Biochemist: The target is an AcrR family transcriptional regulator from Microbacteriaceae: MTDQHREKPIPPSRRSSRTHEAVLKAAIELFEKSGYSRMTIDAIADRAGASKATIYRWWAGKGAILLEAFLSGVEADLAFPDSGTLREDLVAQVSALVDVLGQTNLGLMAVALLGEAQHDTQLAAAFRSGWLEPRRTVGRDVLFRATERGELRADLDLEVVLDGLYGPVYLRLLFGHGPLDRPTIETLVDQVLQGIATPERR

The starting minibinder is: MTKEELKKELKELKKNKKKAMKEAKEVEKEVKKRFKEFRESNDEVSEEQTELYDSVLSIIKDFRYALDYAFDKAMLKVLAELRKL

Backbone model:
């Protein structure tokens, strides 16, 4: 009997990395072809060349797979400089959100995930913690530094300010009722700033 | 409190926030590591077990966000008092 020479088997993380990528790619392709409702674990497994048991080892369901695919697609576009005026920093941050969601497949994934999150509390929490909260942390840091400089009032609820900056983007993404172009972003930021800036003294 | 005492308090809050955020992130890393090891050492991992892991991880991430927010609120209160002086 041979001992198979497996004193140190290949780490599962190396094999899992290729299977993991194949599952994400399969989910994206099926989503683009047929939409969220027709994307199934069986179809993802077949396309990825993976078993359902392998998939459930890493993901609780198709929503979790699509969320991870979405998050993987956005990480390359997150960084931007933090060296402008407050206005320019806010315009840049809102523009970055619009740029990510304006990519056809990423925007459609976000809409599908938002819709599914309304009746899947685990997916809602994962979308919030994986997507919403990190972006809001960056924005809150910018707002806090501006407050330290005396540019903003110190009695603000920064979460409500962030809602006012980012909320209109999601609203227009969901309903499609108006543009998300540069002039619109600048108007949004200017109107928010008029409400939060330290009053001028004479 | 004096202006200098408020500035010191703000600086201490920033320091404590950074430490608390780092510790919270390390807890998240530890949970991820333990479940990764569980998945690698077991032939069978059920959908329910994966759902539990995802739920636990989401709770830990939500706690980290809530902690970050609480520090920011505290620091803003100190900053507001500083401006009165």
């Amino acid at each position: 009997m041979t001992d198979q020479h497996r004193e140190k088997p290949i780490p599962p993380s190396r094999r899992s990395s290729r299977t993991h990528e194949a599952v994400l790619k399969a989910a994206i392709e099926l989503f683009e072809k047929s939409g969220y409702s027709r994307m199934t674990i069986d179809a993802i497994a077949d396309r990825a060349g993976a078993s359902k048991a392998t998939i459930y080892r890493w993901w609780a369901g198709k929503g979790a797979i699509l969320l991870e695919a979405f998050l993987s697609g956005v990480e390359a576009d997150l960084a931007f400089p933090d060296s402008g005026t407050l206005r320019e920093d806010l315009v840049a941050q809102v523009s970055a959100l619009v740029d990510v969601l304006g990519q056809t497949n990423l925007g459609l994934m976000a809409v599908a995930l938002l819709g599914e999150a309304q009746h899947d509390t685990q997916l809602a929490a994962a979308f919030r913690s994986g997507w919403l909260e990190p972006r809001r942390t960056v924005g809150r840091d910018v707002l806090f530094r501006a407050t330290e400089r005396g540019e903003l009032r110190a009695d603000l609820d920064l979460e409500v300010v962030l809602d006012g900056l980012y909320g209109p983007v999601y609203l227009r993404l969901l309903f499609g009722h108006g543009p998300l172009d540069r002039p619109t972003i600048e108007t949004l930021v200017d109107q928010v700033l008029q409400g939060i800036a330290t009053p001028e003294r004479r | 409190m004096t202006k200098e005492e408020l500035k010191k308090e703000l600086k201490e809050l920033k320091k404590n926030k950074k430490k608390a955020m780092k510790e919270a992130k390390e807890v998240e890393k530890e949970v991820k590591k333990r479940f990764k090891e569980f998945r690698e050492s077991n032939d069978e991992v059920s959908e329910e077990q994966t759902e539990l892991y995802d739920s636990v991880l989401s709770i830990i991430k939500d706690f980290r966000y809530a902690l970050d927010y609480a520090f920011d609120k505290a620091m803003l209160k100190v900053l507001a008092e500083l401006r009165k002086l």

Structural biologist: All structures and binding outcomes here are computed, not measured.

Biochemist: What does L79F do to the binder?

Structural biologist: Predicted affinity is lower. L79, in the binder's second helix, packs against target T147 and E148. The mutant has no reliable pose, so I can only infer that a rigid ring fits there poorly.

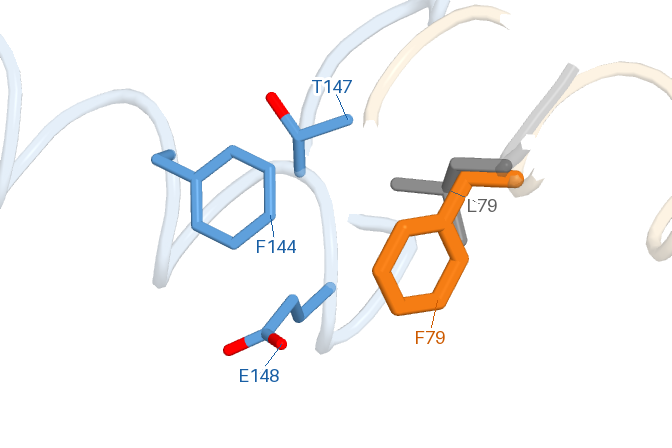
L79F beside target F144, T147 and E148, with the old side chain gray, the new one orange and target residues blue. Each close-up shows one of several predicted models, with close polar atoms joined by dashes; only those that persist from model to model count as bonds in the text.

Biochemist: And E51Q+S58A+R83G, all in that helix?

Structural biologist: They are predicted to be tolerated, with no gain, so the parent stays. Q51 trades a backbone hydrogen bond to target Q122 for packing on A60, and binder position 58 only grazes the target either way. G83 loses arginine's hydrogen bonds to the backbone of target T147 and L152, which seem dispensable in this combination.

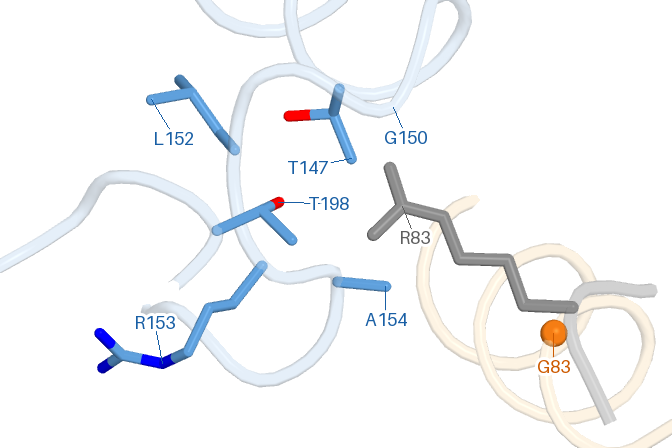
R83G near target T147, L152 and A154.

Biochemist: What about L10Y+R39K+Y69A?

Structural biologist: The calculation disfavors it and cannot place it confidently. In the parent's first helix, L10 is peripheral, while R39 packs on target R57 and W58 and makes a backbone hydrogen bond to R57. Binder Y69 hydrogen-bonds to target D157. I cannot single out a cause.

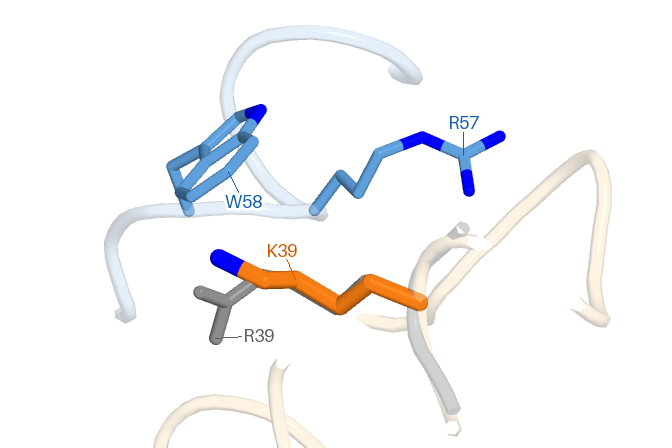
R39K, overlaid on the parent's pose, with target R57 and W58.

Biochemist: How does L79E fare?

Structural biologist: It is computed to be unfavorable, with an uncertain pose. Replacing leucine with a carboxylate beside target E148 plausibly costs nonpolar packing and adds repulsion.

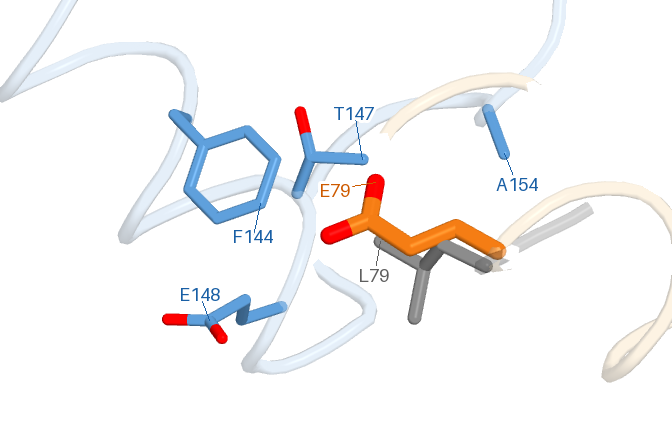
L79E, overlaid on the parent's pose, with target F144, T147 and E148.

Biochemist: And E47R+L79G+A80V?

Structural biologist: Predicted affinity drops, and no dependable pose emerges. Binder E47, early in the second helix, packs on target Y56, while A80 just brushes target A154. Glycine removes the L79 side chain and tends to loosen helices, making it a suspect, though not an isolated one.

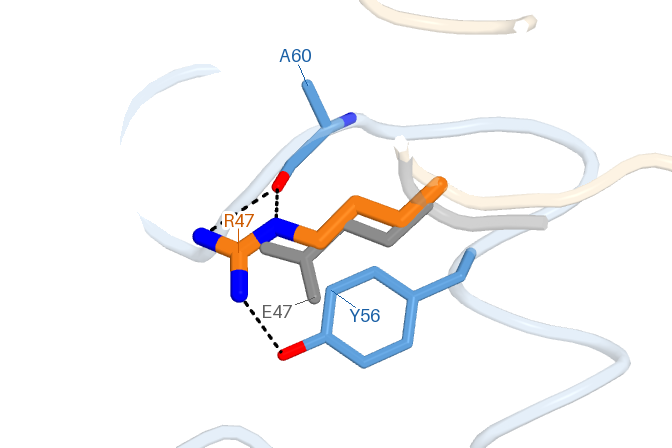
E47R near target Y56 and A60.

Biochemist: What happens with L10R+K14R+L76K?

Structural biologist: The set is predicted to be damaging, and its placement is unclear. In the parent, K14 forms a salt bridge with target E148, and L76 rests on target F144, T147 and L158. A charge in that largely nonpolar patch may be the problem.

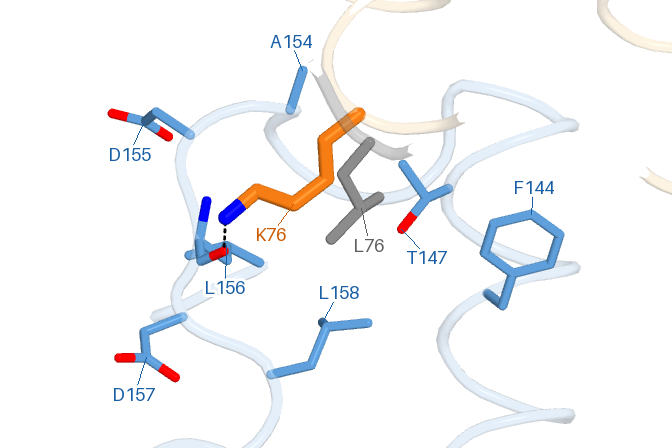
L76K near target F144, T147 and L158.

Biochemist: What about T50E?

Structural biologist: The calculation disfavors it, without settling on a pose. T50, in the second helix, hydrogen-bonds to the backbone of target Y56 and packs on W59 and A60. Glutamate is longer and lacks the hydroxyl donor, so it probably cannot reproduce that close fit.

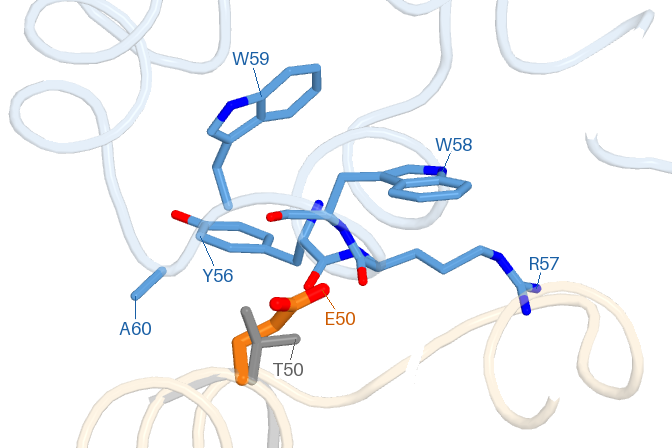
T50E, overlaid on the parent's pose, with target Y56, W59 and A60.

Biochemist: And L76A?

Structural biologist: Predicted affinity is lower, and the pose is doubtful. A methyl group presumably cannot span target F144, T147 and L158 as leucine does.

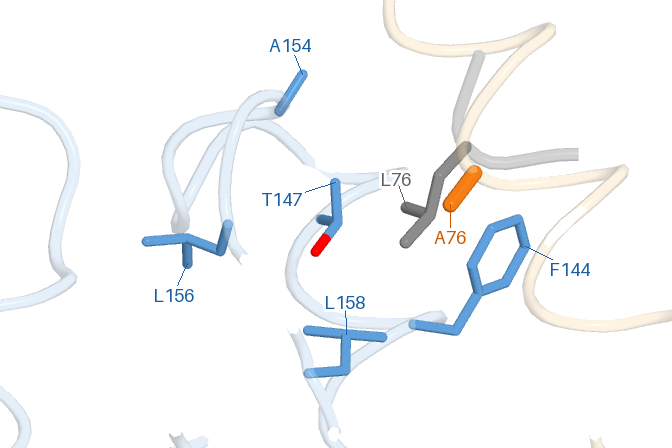
L76A with target F144, T147 and L158.

Biochemist: What does E47Q do?

Structural biologist: It is predicted to be advantageous and becomes the parent. Glutamine keeps the packing on target Y56 and adds a hydrogen bond to the backbone of A60. Its amide can donate hydrogen bonds, unlike a carboxylate, which may explain the gain.

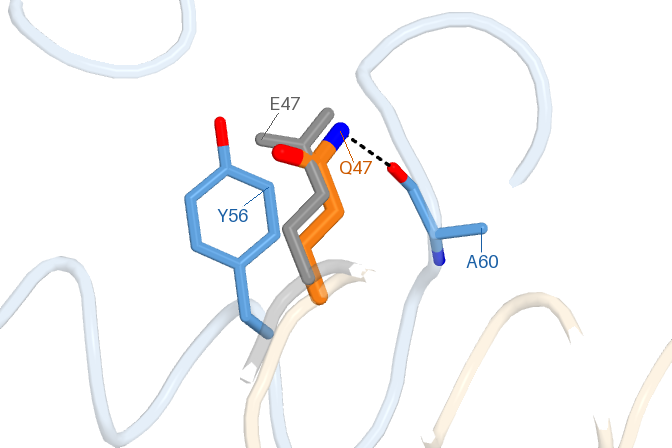
E47Q with target Y56 and A60.

Biochemist: From there, Q47M+L79F+A80V?

Structural biologist: Predicted affinity is far lower, with no trustworthy pose. Methionine cannot make the side-chain hydrogen bond to target A60, and L79F is already unfavorable alone. Both may contribute.

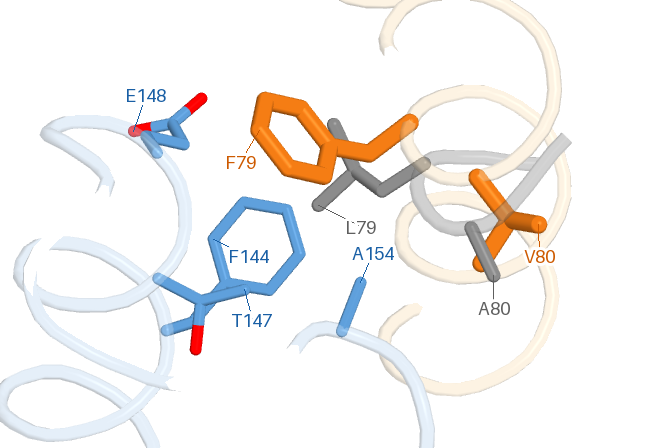
L79F+A80V near target F144, T147, E148 and A154.

Biochemist: How about V45I+Q47D+Y69A?

Structural biologist: This is computed to be unfavorable. I45, in the binder's loop, still packs on target R57. However, D47 loses the bond to target A60, and A69 loses the bond to target D157 and hardly reaches E159. Either shortened side chain could be responsible.

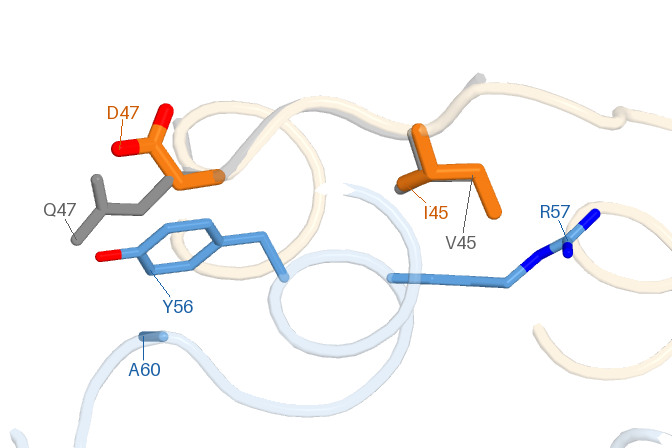
V45I+Q47D with target Y56, R57 and A60.

Biochemist: And E51Q+K61L+Y69I?

Structural biologist: The calculation favors this mutant, and it becomes the parent. Q51 keeps the contacts with target A60 and Q122, L61 packs on target S129 as lysine does, and I69 stays against target E159 without bonding to D157. That bond is evidently not essential, but the contacts do not explain the gain.

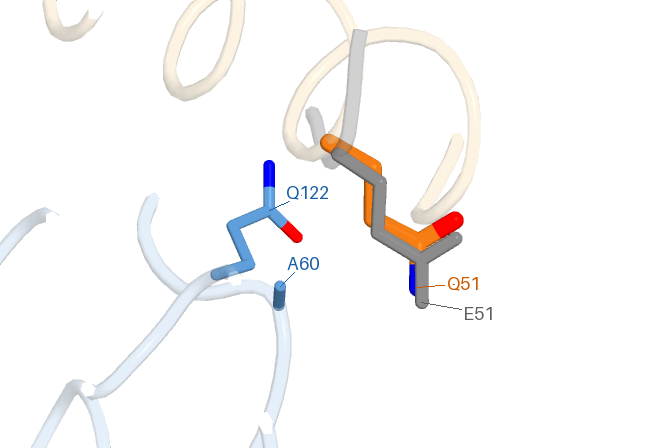
E51Q with target A60 and Q122.

Biochemist: What about Q51L+I69Y+L79T?

Structural biologist: It is predicted to be severely damaging, although Y69 recovers the bond to target D157. L51 loses the backbone hydrogen bond to target Q122, T79 scarcely reaches target T147 and E148, and binder Y65 loses its bonds to target R136 and R140. Weaker packing at 79 would fit the other mutants there, but blame cannot be apportioned.

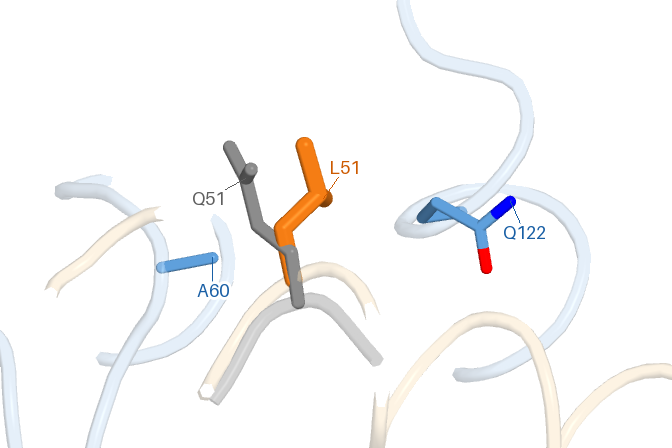
Q51L with target A60 and Q122.

Biochemist: What does A80E do?

Structural biologist: Predicted affinity falls. Alanine only skims target A154, whereas glutamate reaches target D155, so repulsion between the acids is the likely cost.

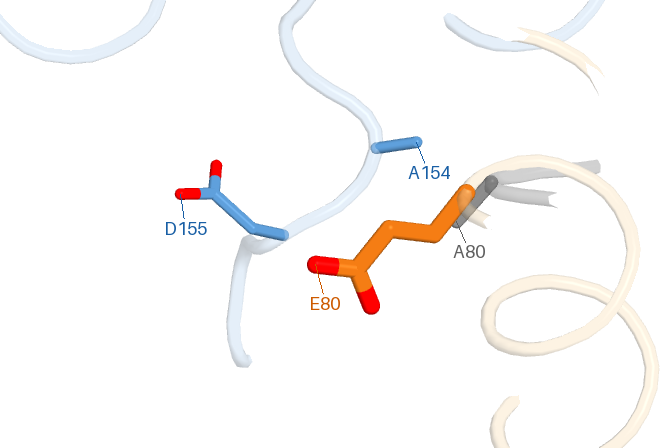
A80E with target A154 and D155.

Biochemist: And E40D+Y65F+A80V?

Structural biologist: Predicted affinity is essentially unchanged, so the parent stays. D40, in the first helix, loses contact with target S13 and W58. F65 gives up hydrogen bonds to target R136, R140 and E159 but extends its packing from E133 to S129 and P134. V80 lies against target A154 and D155. Gains and losses may cancel.

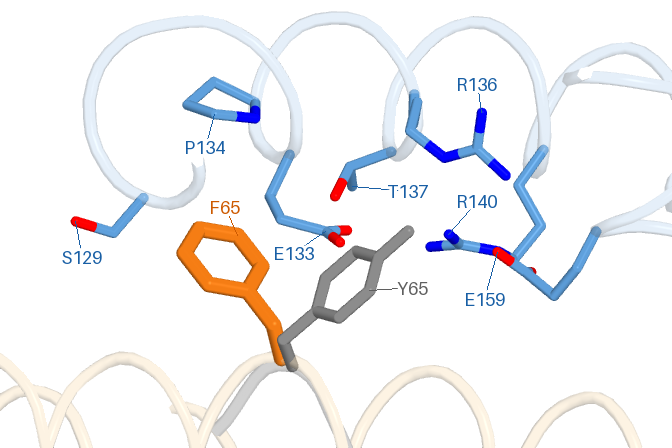
Y65F among target S129, E133, P134, R136, R140 and E159.

Biochemist: How does K29A+Y65F+L76M fare?

Structural biologist: It is computed to be favorable and is carried forward. Binder position 29 makes no lasting target contact, and F65 again swaps hydrogen bonds for packing. M76 keeps leucine's partners and also reaches target A154. Its longer, flexible chain may fill the patch better, though the credit belongs to the set.

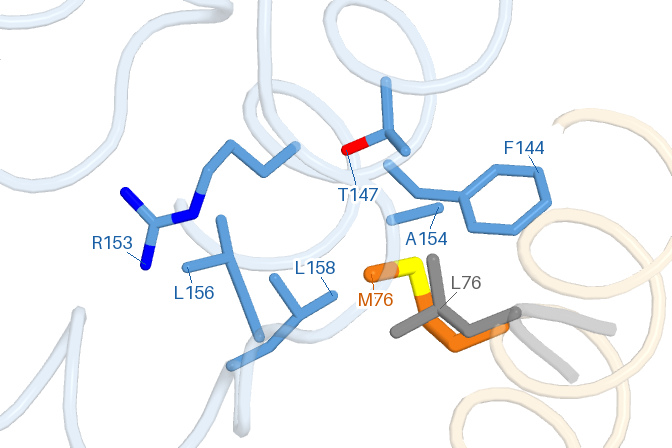
L76M with target F144, T147, A154 and L158.

Biochemist: What about D62A+D68A+L79I?

Structural biologist: These are predicted to be tolerated, and the parent is retained. The alanines remove salt bridges to target R128 and R140, which apparently matter little in this combination. I79 packs on target F144, T147 and A154, suggesting that another aliphatic residue of leucine's size can serve.

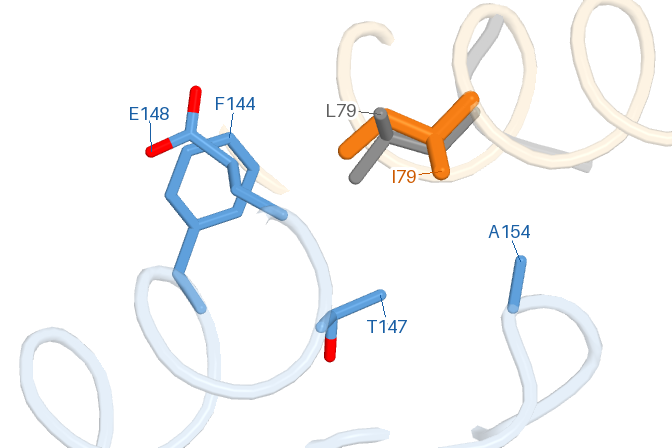
L79I with target F144, T147, E148 and A154.

Biochemist: And T50L+Q51L+M76L?

Structural biologist: The calculation strongly disfavors it. L50 still packs against the target but loses the hydrogen bonds to the backbone of Y56 and R57. L51 loses the bond to target Q122, and L76 no longer reaches target A154. The T50L result echoes T50E, hinting that the hydroxyl matters, but these substitutions are not separated.

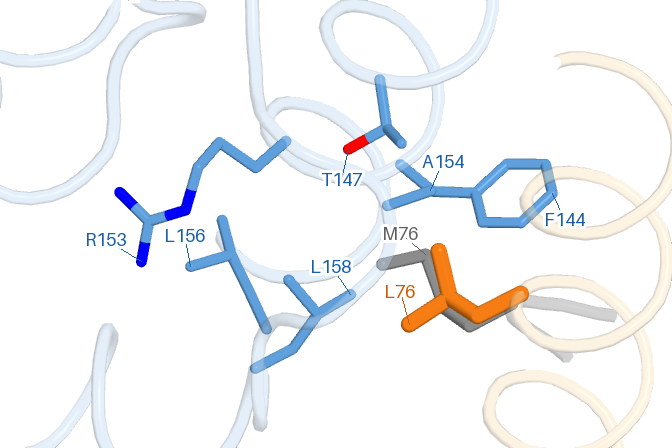
M76L with target F144, T147, A154 and L158.

Biochemist: Which design is best overall?

Structural biologist: The one carrying K29A+E47Q+E51Q+K61L+Y65F+Y69I+L76M. It has a confidently modelled interface and far higher predicted affinity than the start. Its sequence is: MTKEELKKELKELKKNKKKAMKEAKEVEAEVKKRFKEFRESNDEVSQEQTQLYDSVLSIILDFRFALDIAFDKAMMKVLAELRKL

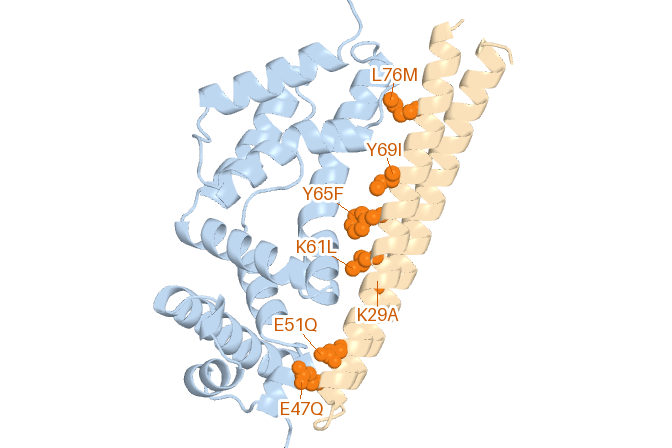
The final complex, with the target pale blue, the binder pale orange and side chains that differ from the start as orange spheres.

Biochemist: What does this target want from a binder?

Structural biologist: Along target Y56 to A60, the predictions favor side chains that hydrogen-bond to the backbone: a small hydroxyl at binder T50 and an amide at Q47, with binder R39 and V45 packing alongside. Around target F144, T147 and L158, they favor sizeable aliphatic residues: methionine at binder 76 and leucine or isoleucine at 79. Between these patches, binder Q51 and nonpolar L61, F65 and I69 are favored, though only as parts of combinations, while the salt bridges from binder D62 and D68 look optional.

The predictions argue against glutamate at binder 50, 79 or 80, alanine at 76 and phenylalanine at 79. Leucine at 51 also warrants caution, since both mutants carrying it are strongly disfavored.